# Designing a minibinder against a Rhizobium Imm6 protein

The target is an Imm6 family immunity protein from Rhizobium.

Target sequence: MNLRTELTGLPPRKQARRLAAVAAFLLAHIAKSEIDATEAEAALAAIRGWGDGADLTGRYFSDLIYSEDERGTLRRLSEAAGKPSEDGWNALTTTTMYVAWLVFQETGEPMPSDVNEVGEDSLDLLDDQLAELG

Starting binder: MKRFEDLTPEEQRDKGAKYVFDATQYRNALRTGSKALDRLKAKFEEIKAYFEANGLTEEDAYRYMDA

Co-folded model of the target and the binder:
């Protein structure tokens, strides 16, 4: 799989549509060993929705990743998870971060520093994370 | 090359967030043997060196990110 090559040059919303298929695969992987996959479902719904034209903000996406409260977030869940779901949570976080980066660029919202560090390197990492899931 | 203490609170928060993000990406690249490992390591080493030069730890990065 080479997401960098596949996505580069596509309109941002089409990139999100492609990544919704990745998020759906990751949700299915997570759900094999996790009873509660609510945060994964929320991430998939957001990615799919934005890819289909929904009017969502970059902040909406960044809050899925790391809200400032104690509620479970993708980042905290990925850091707390053990095998076998850990790799799925990590990959879903990477996927959602990349989509957040696309959304911030389209909306023109002030981009947080961590989102601003996202780029095509994250797609290379995501490729390798997906390969590990086998 | 501003010293951390000379940054505004918003800039300090952004440095903390950058540290945490770069560390997380690097750790994930290590775990997967990613082809992006060298690039992600270099990004993390840069912010890590900045924190060390200012006497700051990873715990501090989380604290400033959440501020």
């Amino acid at each position: 799989m080479n997401l960098r090559t596949e996505l580069t040059g596509l309109p941002p919303r089409k990139q999100a549509r492609r990544l919704a298929a990745v998020a759906a695969f990751l949700l299915a992987h997570i759900a094999k060993s996790e009873i509660d996959a609510t945060e994964a479902e929320a991430a998939l719904a957001a990615i799919r929705g934005w890819g289909d034209g929904a009017d969502l903000t970059g902040r909406y996406f960044s809050d899925l990743i790391y809200s400032e409260d104690e509620r479970g977030t993708l980042r905290r869940l990925s850091e707390a998870a053990g095998k076998p779901s850990e790799d799925g949570w990590n990959a879903l976080t990477t996927t959602t971060m990349y989509v957040a980066w696309l959304v911030f660029q389209e909306t023109g919202e002030p981009m947080p520093s961590d989102v601003n560090e996202v780029g095509e390197d994250s797609l290379d990492l995501l490729d390798d994370q997906l390969a590990e899931l086998g | 090359m501003k010293r951390f203490e000379d940054l505004t609170p918003e800039e300090q928060r952004d440095k903390g967030a950058k540290y945490v993000f770069d560390a997380t990406q690097y750790r994930n690249a290590l775990r997967t043997g990613s082809k992006a490992l060298d690039r992600l390591k270099a990004k993390f080493e840069e912010i890590k060196a900045y924190f060390e030069a200012n006497g700051l730890t990873e715990e501090d990065a989380y604290r400033y990110m959440d501020a």

Every structure and binding outcome here is a computational prediction, not a measurement.

## The first helix and the loop after it

Q: Can the K18R+V20E+K35R variant out-bind the starting design?

A: No, it is predicted to fall far short. In the starting design, binder K18 forms a salt bridge with target E117, K35 forms one with target D128, and V20 only grazes target R75. The variant cannot be placed reliably on the target, and no single substitution can be blamed. The starting design remains the template, the best design so far, on which each new variant is built.

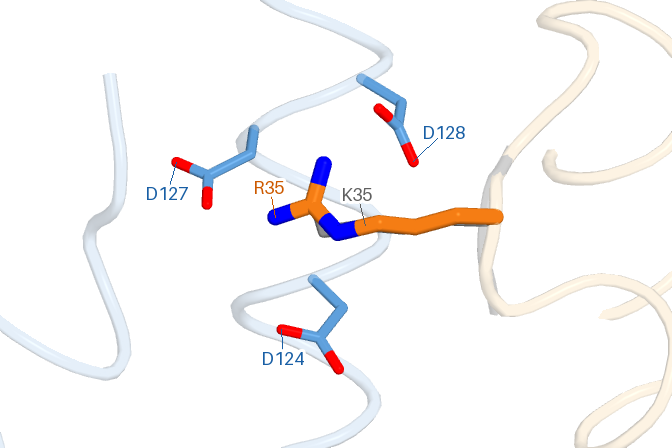
K35R, laid onto the earlier design's pose near target D124, D127 and D128, with the old side chain gray, the new one orange and target residues blue. These views use one predicted model apiece and draw its polar contacts as dashes; the text goes by what most predictions agree on, which may be fewer bonds.

Q: Does R13K+R27K+S34A bind more tightly or more loosely than the template?

A: More loosely, the prediction says. Binder R13 pairs with target E68 and S34 hydrogen-bonds to target D128, while R27 has no consistent partner. Alanine lacks serine's hydroxyl, which may matter, but the variant's pose is uncertain and three residues change at once. The template stays.

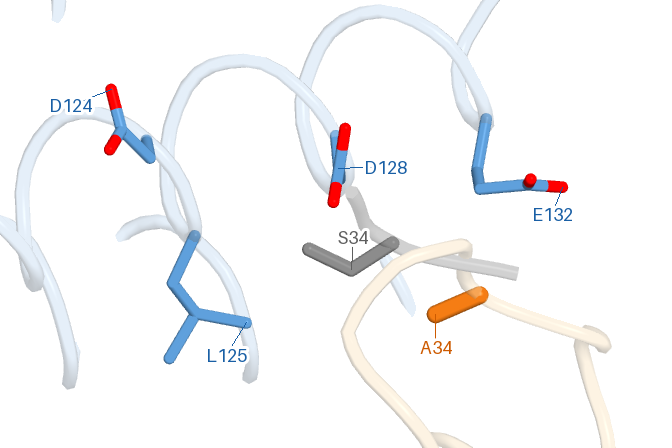
S34A beside target D124, L125, D128 and E132.

Q: If A17R went into the binder, would the complex be more or less stable?

A: More stable, as modelled. The small alanine rests against target D114, whereas arginine reaches target Y66. Its long side chain can lie against an aromatic ring, and its positive charge probably suits the acidic surroundings. A17R enters the template.

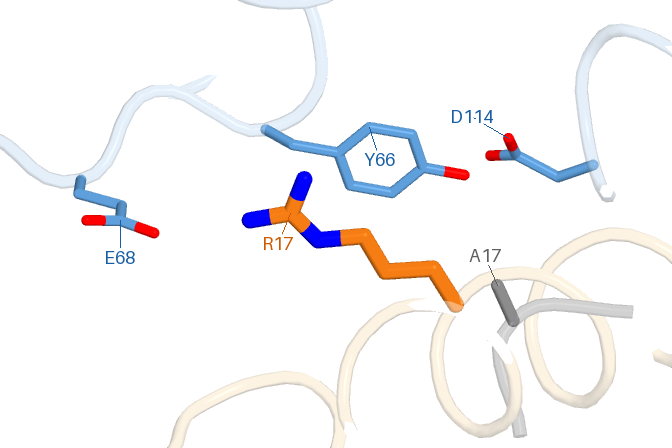
A17R with target Y66, E68 and D114.

Q: Can K15E out-bind this new template?

A: Yes, by a large predicted margin. Binder K15 has no lasting contact, but glutamate hydrogen-bonds to S113 in a target loop. Binder D14 also gains a backbone hydrogen bond to S113, while Q25 loses a hydrogen bond to target T94. A carboxylate is a good acceptor, and it plausibly anchors this end of the helix. K15E is carried forward.

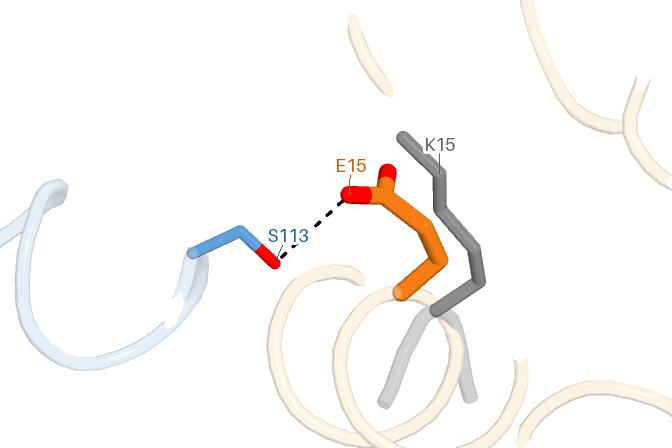
K15E next to target S113.

Q: Is binding tighter or looser with Q25M?

A: Much looser, by prediction. Binder Q25 hydrogen-bonds to target S122 and leans on L125. Methionine touches target T94, S122 and L125 but gives up the hydrogen bond, and binder R31 gains a salt bridge to target D87. Losing the polar bond may be costly in this setting, though the contacts hardly explain so large a drop. The template keeps Q25.

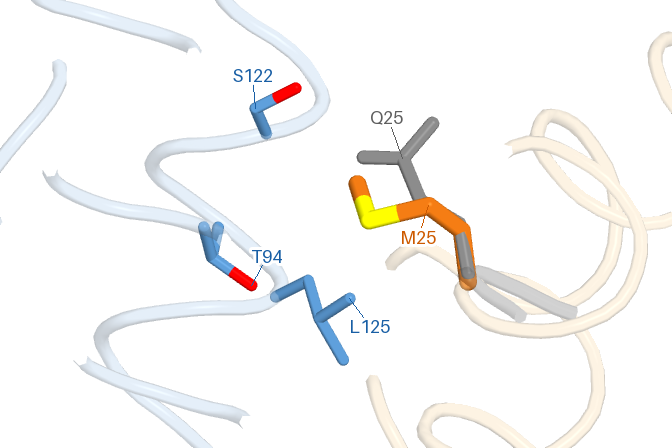
Q25M among target T94, S122 and L125.

Q: Would E15R make the complex more or less stable?

A: Far less stable, as computed. Arginine only brushes target S113, where glutamate makes a hydrogen bond, and binder D22 loses touch with target E117. With both lysine and arginine faring poorly, this position seems to want an acceptor rather than a long positive side chain. E15 stays.

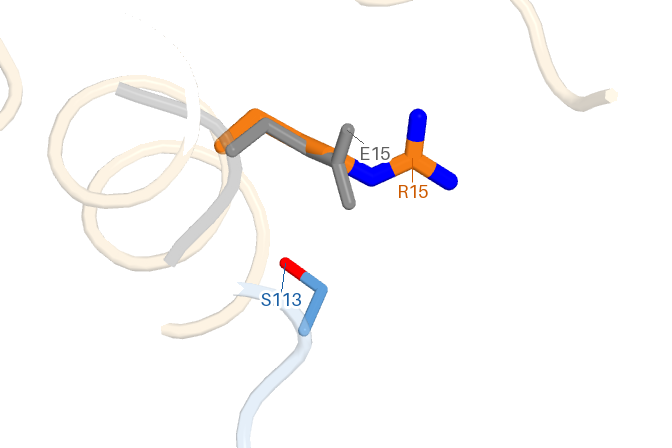
E15R next to target S113.

Q: Can T32L beat the template?

A: No, the prediction is a tie. At the end of the binder's first helix, threonine meets target D128, Q129 and E132, and leucine retains only Q129 and E132. Binder R31 gains a salt bridge to target D87, but K35 loses its bridge to D128, and D14 and F21 lose contacts with the target loop. These changes may roughly cancel. The template keeps T32.

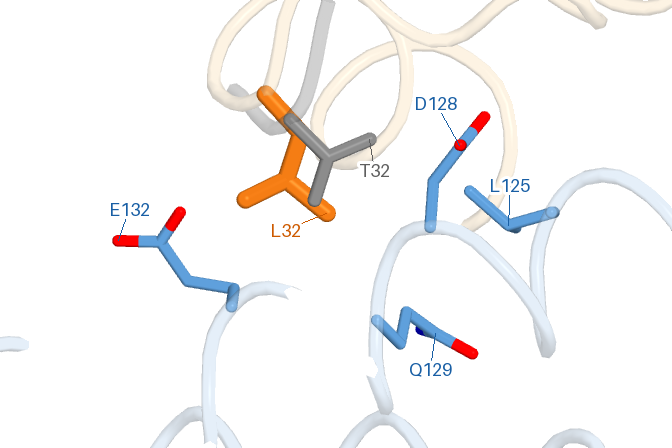
T32L with target L125, D128, Q129 and E132.

## The patch around target Y66 and D114

Q: Does R17I tighten or loosen binding?

A: It is predicted to loosen it greatly. In the template, binder R17 now lies against both Y66 and D114 of the target. Isoleucine is shorter, uncharged and branched near the backbone, so it may be unable to bridge them. No dependable pose emerges to confirm this, and R17 stays.

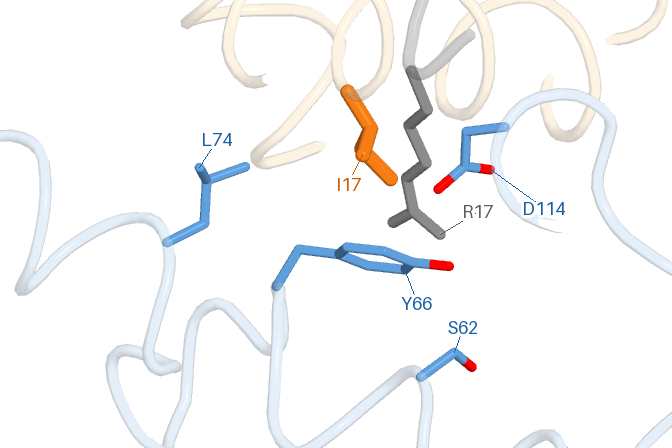
R17I near target S62, Y66, L74 and D114.

Q: With R17L instead, would the complex be more or less stable?

A: Much less stable in the model, again with no trustworthy pose. Leucine suits a helix better than isoleucine does, so branching near the backbone is unlikely to be the whole problem. A hydrophobic side chain alone seems unable to replace arginine between target Y66 and D114. The template is unchanged.

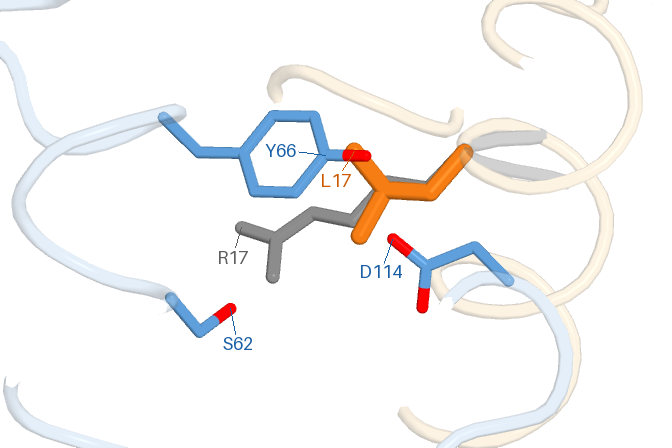
R17L, laid onto the earlier design's pose near target S62, Y66 and D114.

## The acidic helix and its neighbors

Q: Can K35H out-bind the template?

A: No, it is predicted to draw level. From the binder's loop, K35 touches target D124, forms salt bridges with D127 and D128, and makes a backbone hydrogen bond to D128. Histidine keeps the D124 contact and the backbone bond, and trades the salt bridges for another hydrogen bond to D128. Binder R31 also pairs with target D87. A full positive charge appears optional at position 35, but the template keeps lysine.

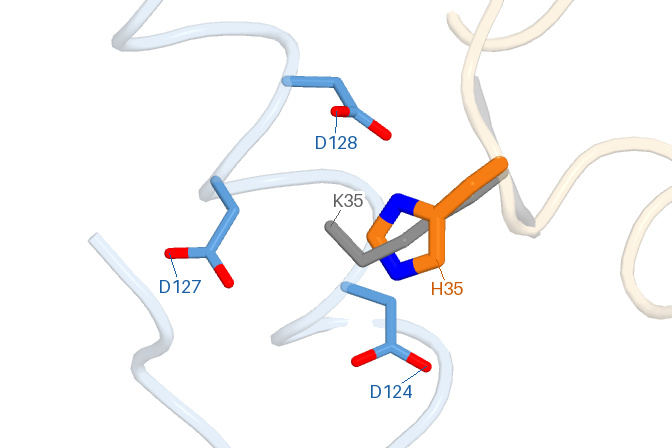
K35H facing target D124, D127 and D128.

Q: Does N28K bind more tightly or more loosely?

A: Far more loosely, according to the model. Binder N28 hydrogen-bonds to target N90 and nestles against N90 and L125, whereas lysine scarcely meets N90. Binder D14, D22 and Q25 lose contacts too, suggesting that the long, charged side chain unsettles the whole helix. N28 stays.

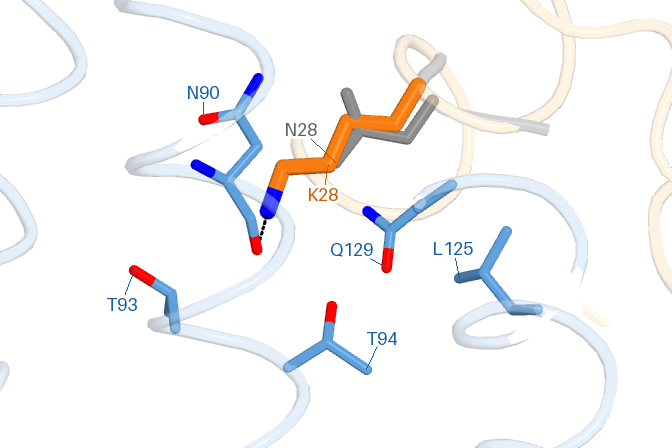
N28K among target N90, T93, T94, L125 and Q129.

Q: If R17K+V20A+K35V went in, would the complex be more or less stable?

A: Far less stable, by prediction. Binder K17 still reaches target Y66 and D114 and adds a backbone hydrogen bond to Y66, but it sits near the like-charged target R59. Position 20 remains marginal. V35 keeps the backbone bond to target D128 but cannot form salt bridges. Binder F21 and D22 also leave target E117, and Y62 loses its bond to target E79, although R31 pairs with target D87. The damage cannot be assigned to one substitution, and none is kept.

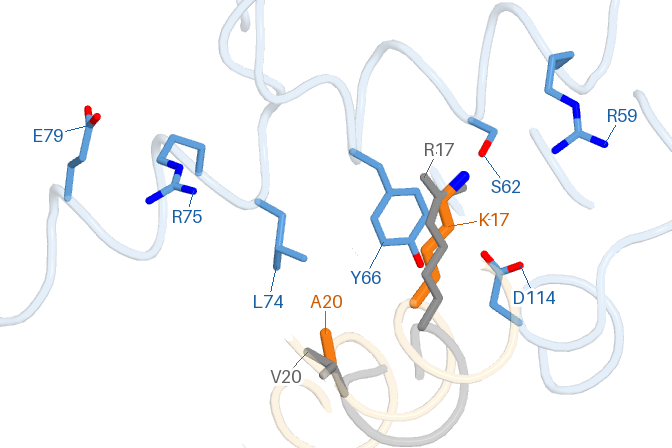
R17K and V20A with target R59, S62, Y66, L74, R75, E79 and D114.

Q: Can K35Y do better than the template?

A: No, it falls short in the prediction. Tyrosine makes only glancing contact with target D128, losing lysine's salt bridges, backbone hydrogen bond and contact with D124. Since histidine is tolerated, the likelier trouble is a bulky ring that fails to preserve the loop's hold on these aspartates. K35 stays.

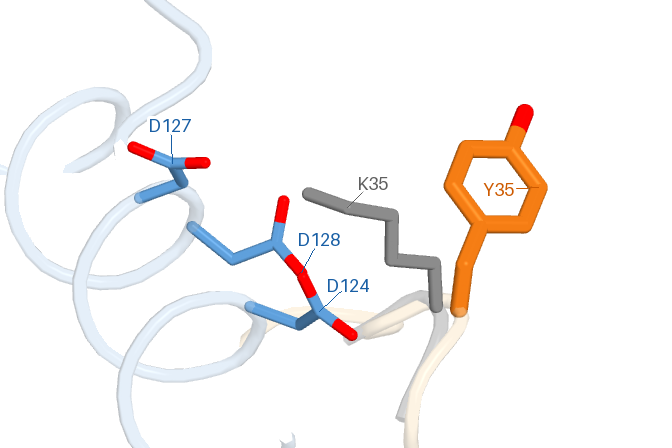
K35Y facing target D124, D127 and D128.

## Across the binder's helices

Q: Does Q25M+T32L+D66N bind more tightly or more loosely than the template?

A: More tightly, as predicted. Binder M25 rests on target L125 without the bond to S122, and L32 meets target Q129 and E132. In the third helix, binder D66 pairs with target R75 but lies near the like-charged E68. Asparagine gives up that salt bridge and touches E68 without the repulsion.

Elsewhere, binder F21 shifts from target E117 and V118 toward T93, N28 hydrogen-bonds to target Q129, R31 pairs with target D87, and D14 loses its backbone bond to target S113. Alone, Q25M is predicted to be very harmful and T32L neutral, while D66N has no separate test. The gain therefore belongs to the combination, perhaps through a reseating of the binder. All three enter the template.

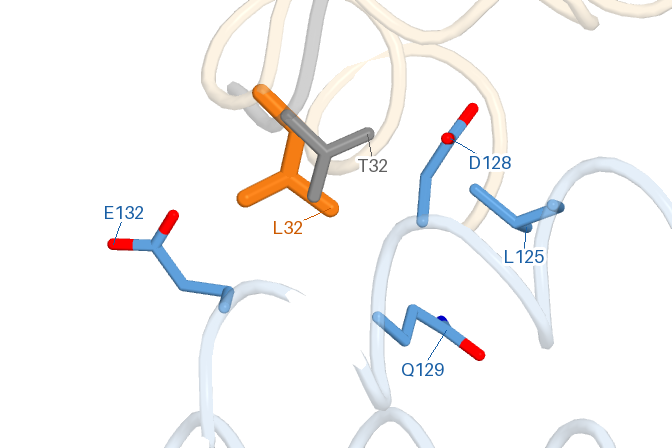
T32L with target L125, D128, Q129 and E132.

Q: Would R17G leave the complex more or less stable?

A: Much less stable, as modelled. Glycine all but loses arginine's contacts with target Y66 and D114, and binder D14 leaves target P112. Binder F21 picks up Y66, evidently without making up the loss. Glycine also tends to weaken helices, which may add to the cost. R17 stays.

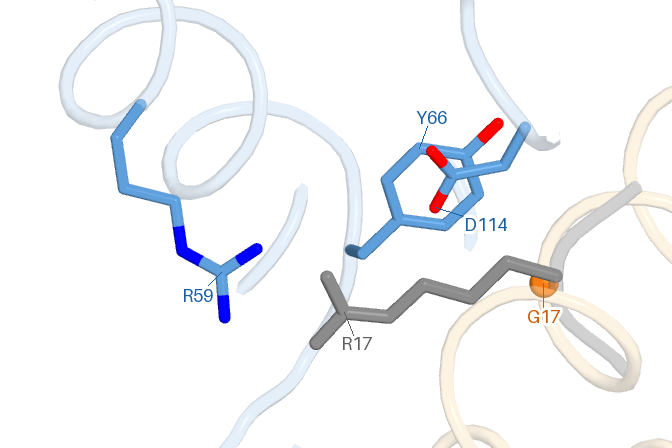
R17G near target R59, Y66 and D114.

Q: Can N28L out-bind the template?

A: No, it is predicted to fall well behind. Binder N28 now touches target N90 and hydrogen-bonds to Q129. Leucine contacts both, plus L125, but cannot make the hydrogen bond. Together with N28K, this suggests that a compact amide matters more here than added surface. The template keeps N28.

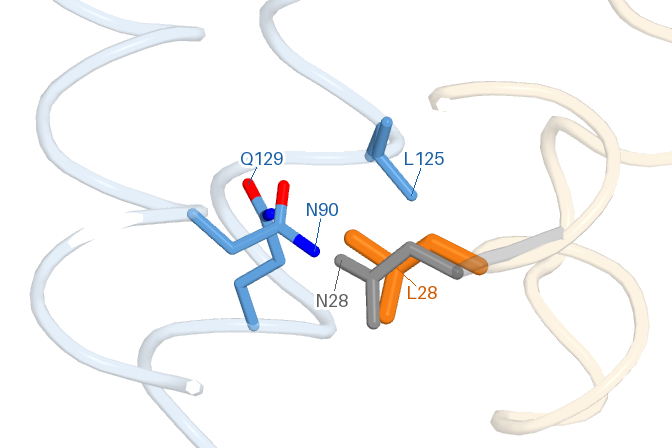
N28L among target N90, L125 and Q129.

Q: Is binding tighter or looser with R39H?

A: Neither; it is expected to be about the same. In the binder's second helix, R39 forms a salt bridge with target D121. Histidine stays against D121 and hydrogen-bonds to it, which appears to serve equally well. The template keeps R39.

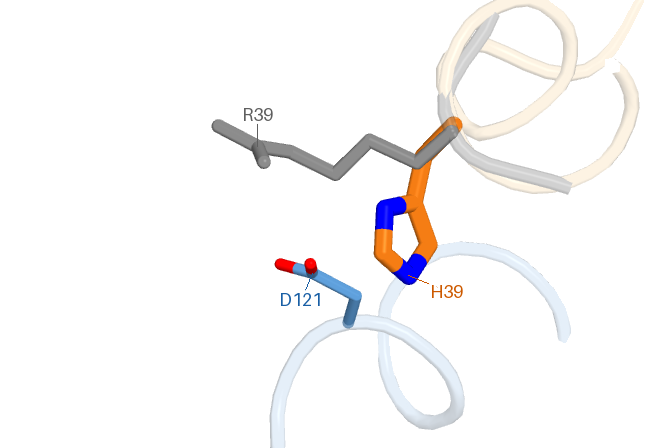
R39H next to target D121.

Q: If N66L went into the binder, would the complex be more or less stable?

A: About equally stable, as computed. Binder N66 touches target E68, and leucine touches target E70 instead. This position near the chain's end seems to accept either uncharged side chain. N66 stays.

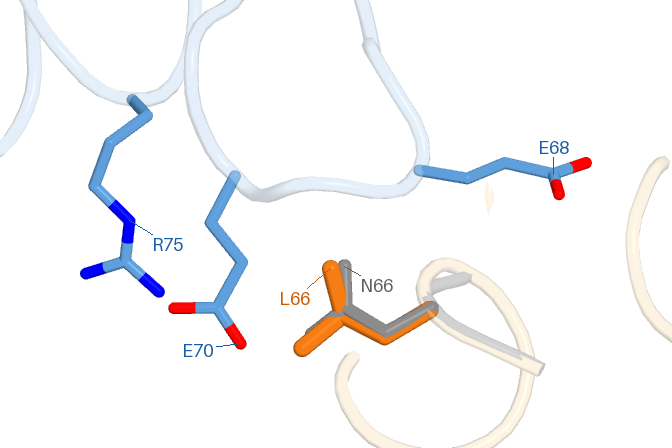
N66L near target E68, E70 and R75.

## What the target wants

The best design carries K15E+A17R+Q25M+T32L+D66N. It is predicted to bind far better than the starting design, with a confidently modelled interface.

Final binder: MKRFEDLTPEEQRDEGRKYVFDATMYRNALRLGSKALDRLKAKFEEIKAYFEANGLTEEDAYRYMNA

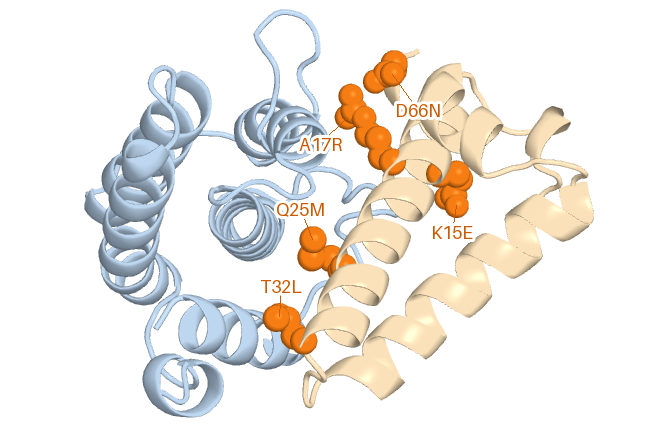
The final complex, with the target pale blue, the binder pale orange and side chains that differ from the start shown as orange spheres.

The predictions favor a binder whose first helix carries most of the interface through specific side chains. Position 15 prefers glutamate, an acceptor for target S113, over lysine or arginine. Position 17 prefers arginine, lying against target Y66 and D114, over alanine, glycine, leucine or isoleucine. Position 28 prefers asparagine beside target N90 and Q129, and does poorly with lysine or leucine.

Along the target's acidic helix, the models favor polar donors. Lysine or histidine works at binder position 35, facing D124 and D128, while tyrosine is best avoided. Arginine or histidine works at position 39, facing D121.

Hydrophobic contact comes from binder F21 against target T93 and M97, and from M25 and L40 against target L125, although F21 and L40 are never varied. Methionine at 25 is favored only in company with L32 and N66, so the predictions support keeping those three substitutions together.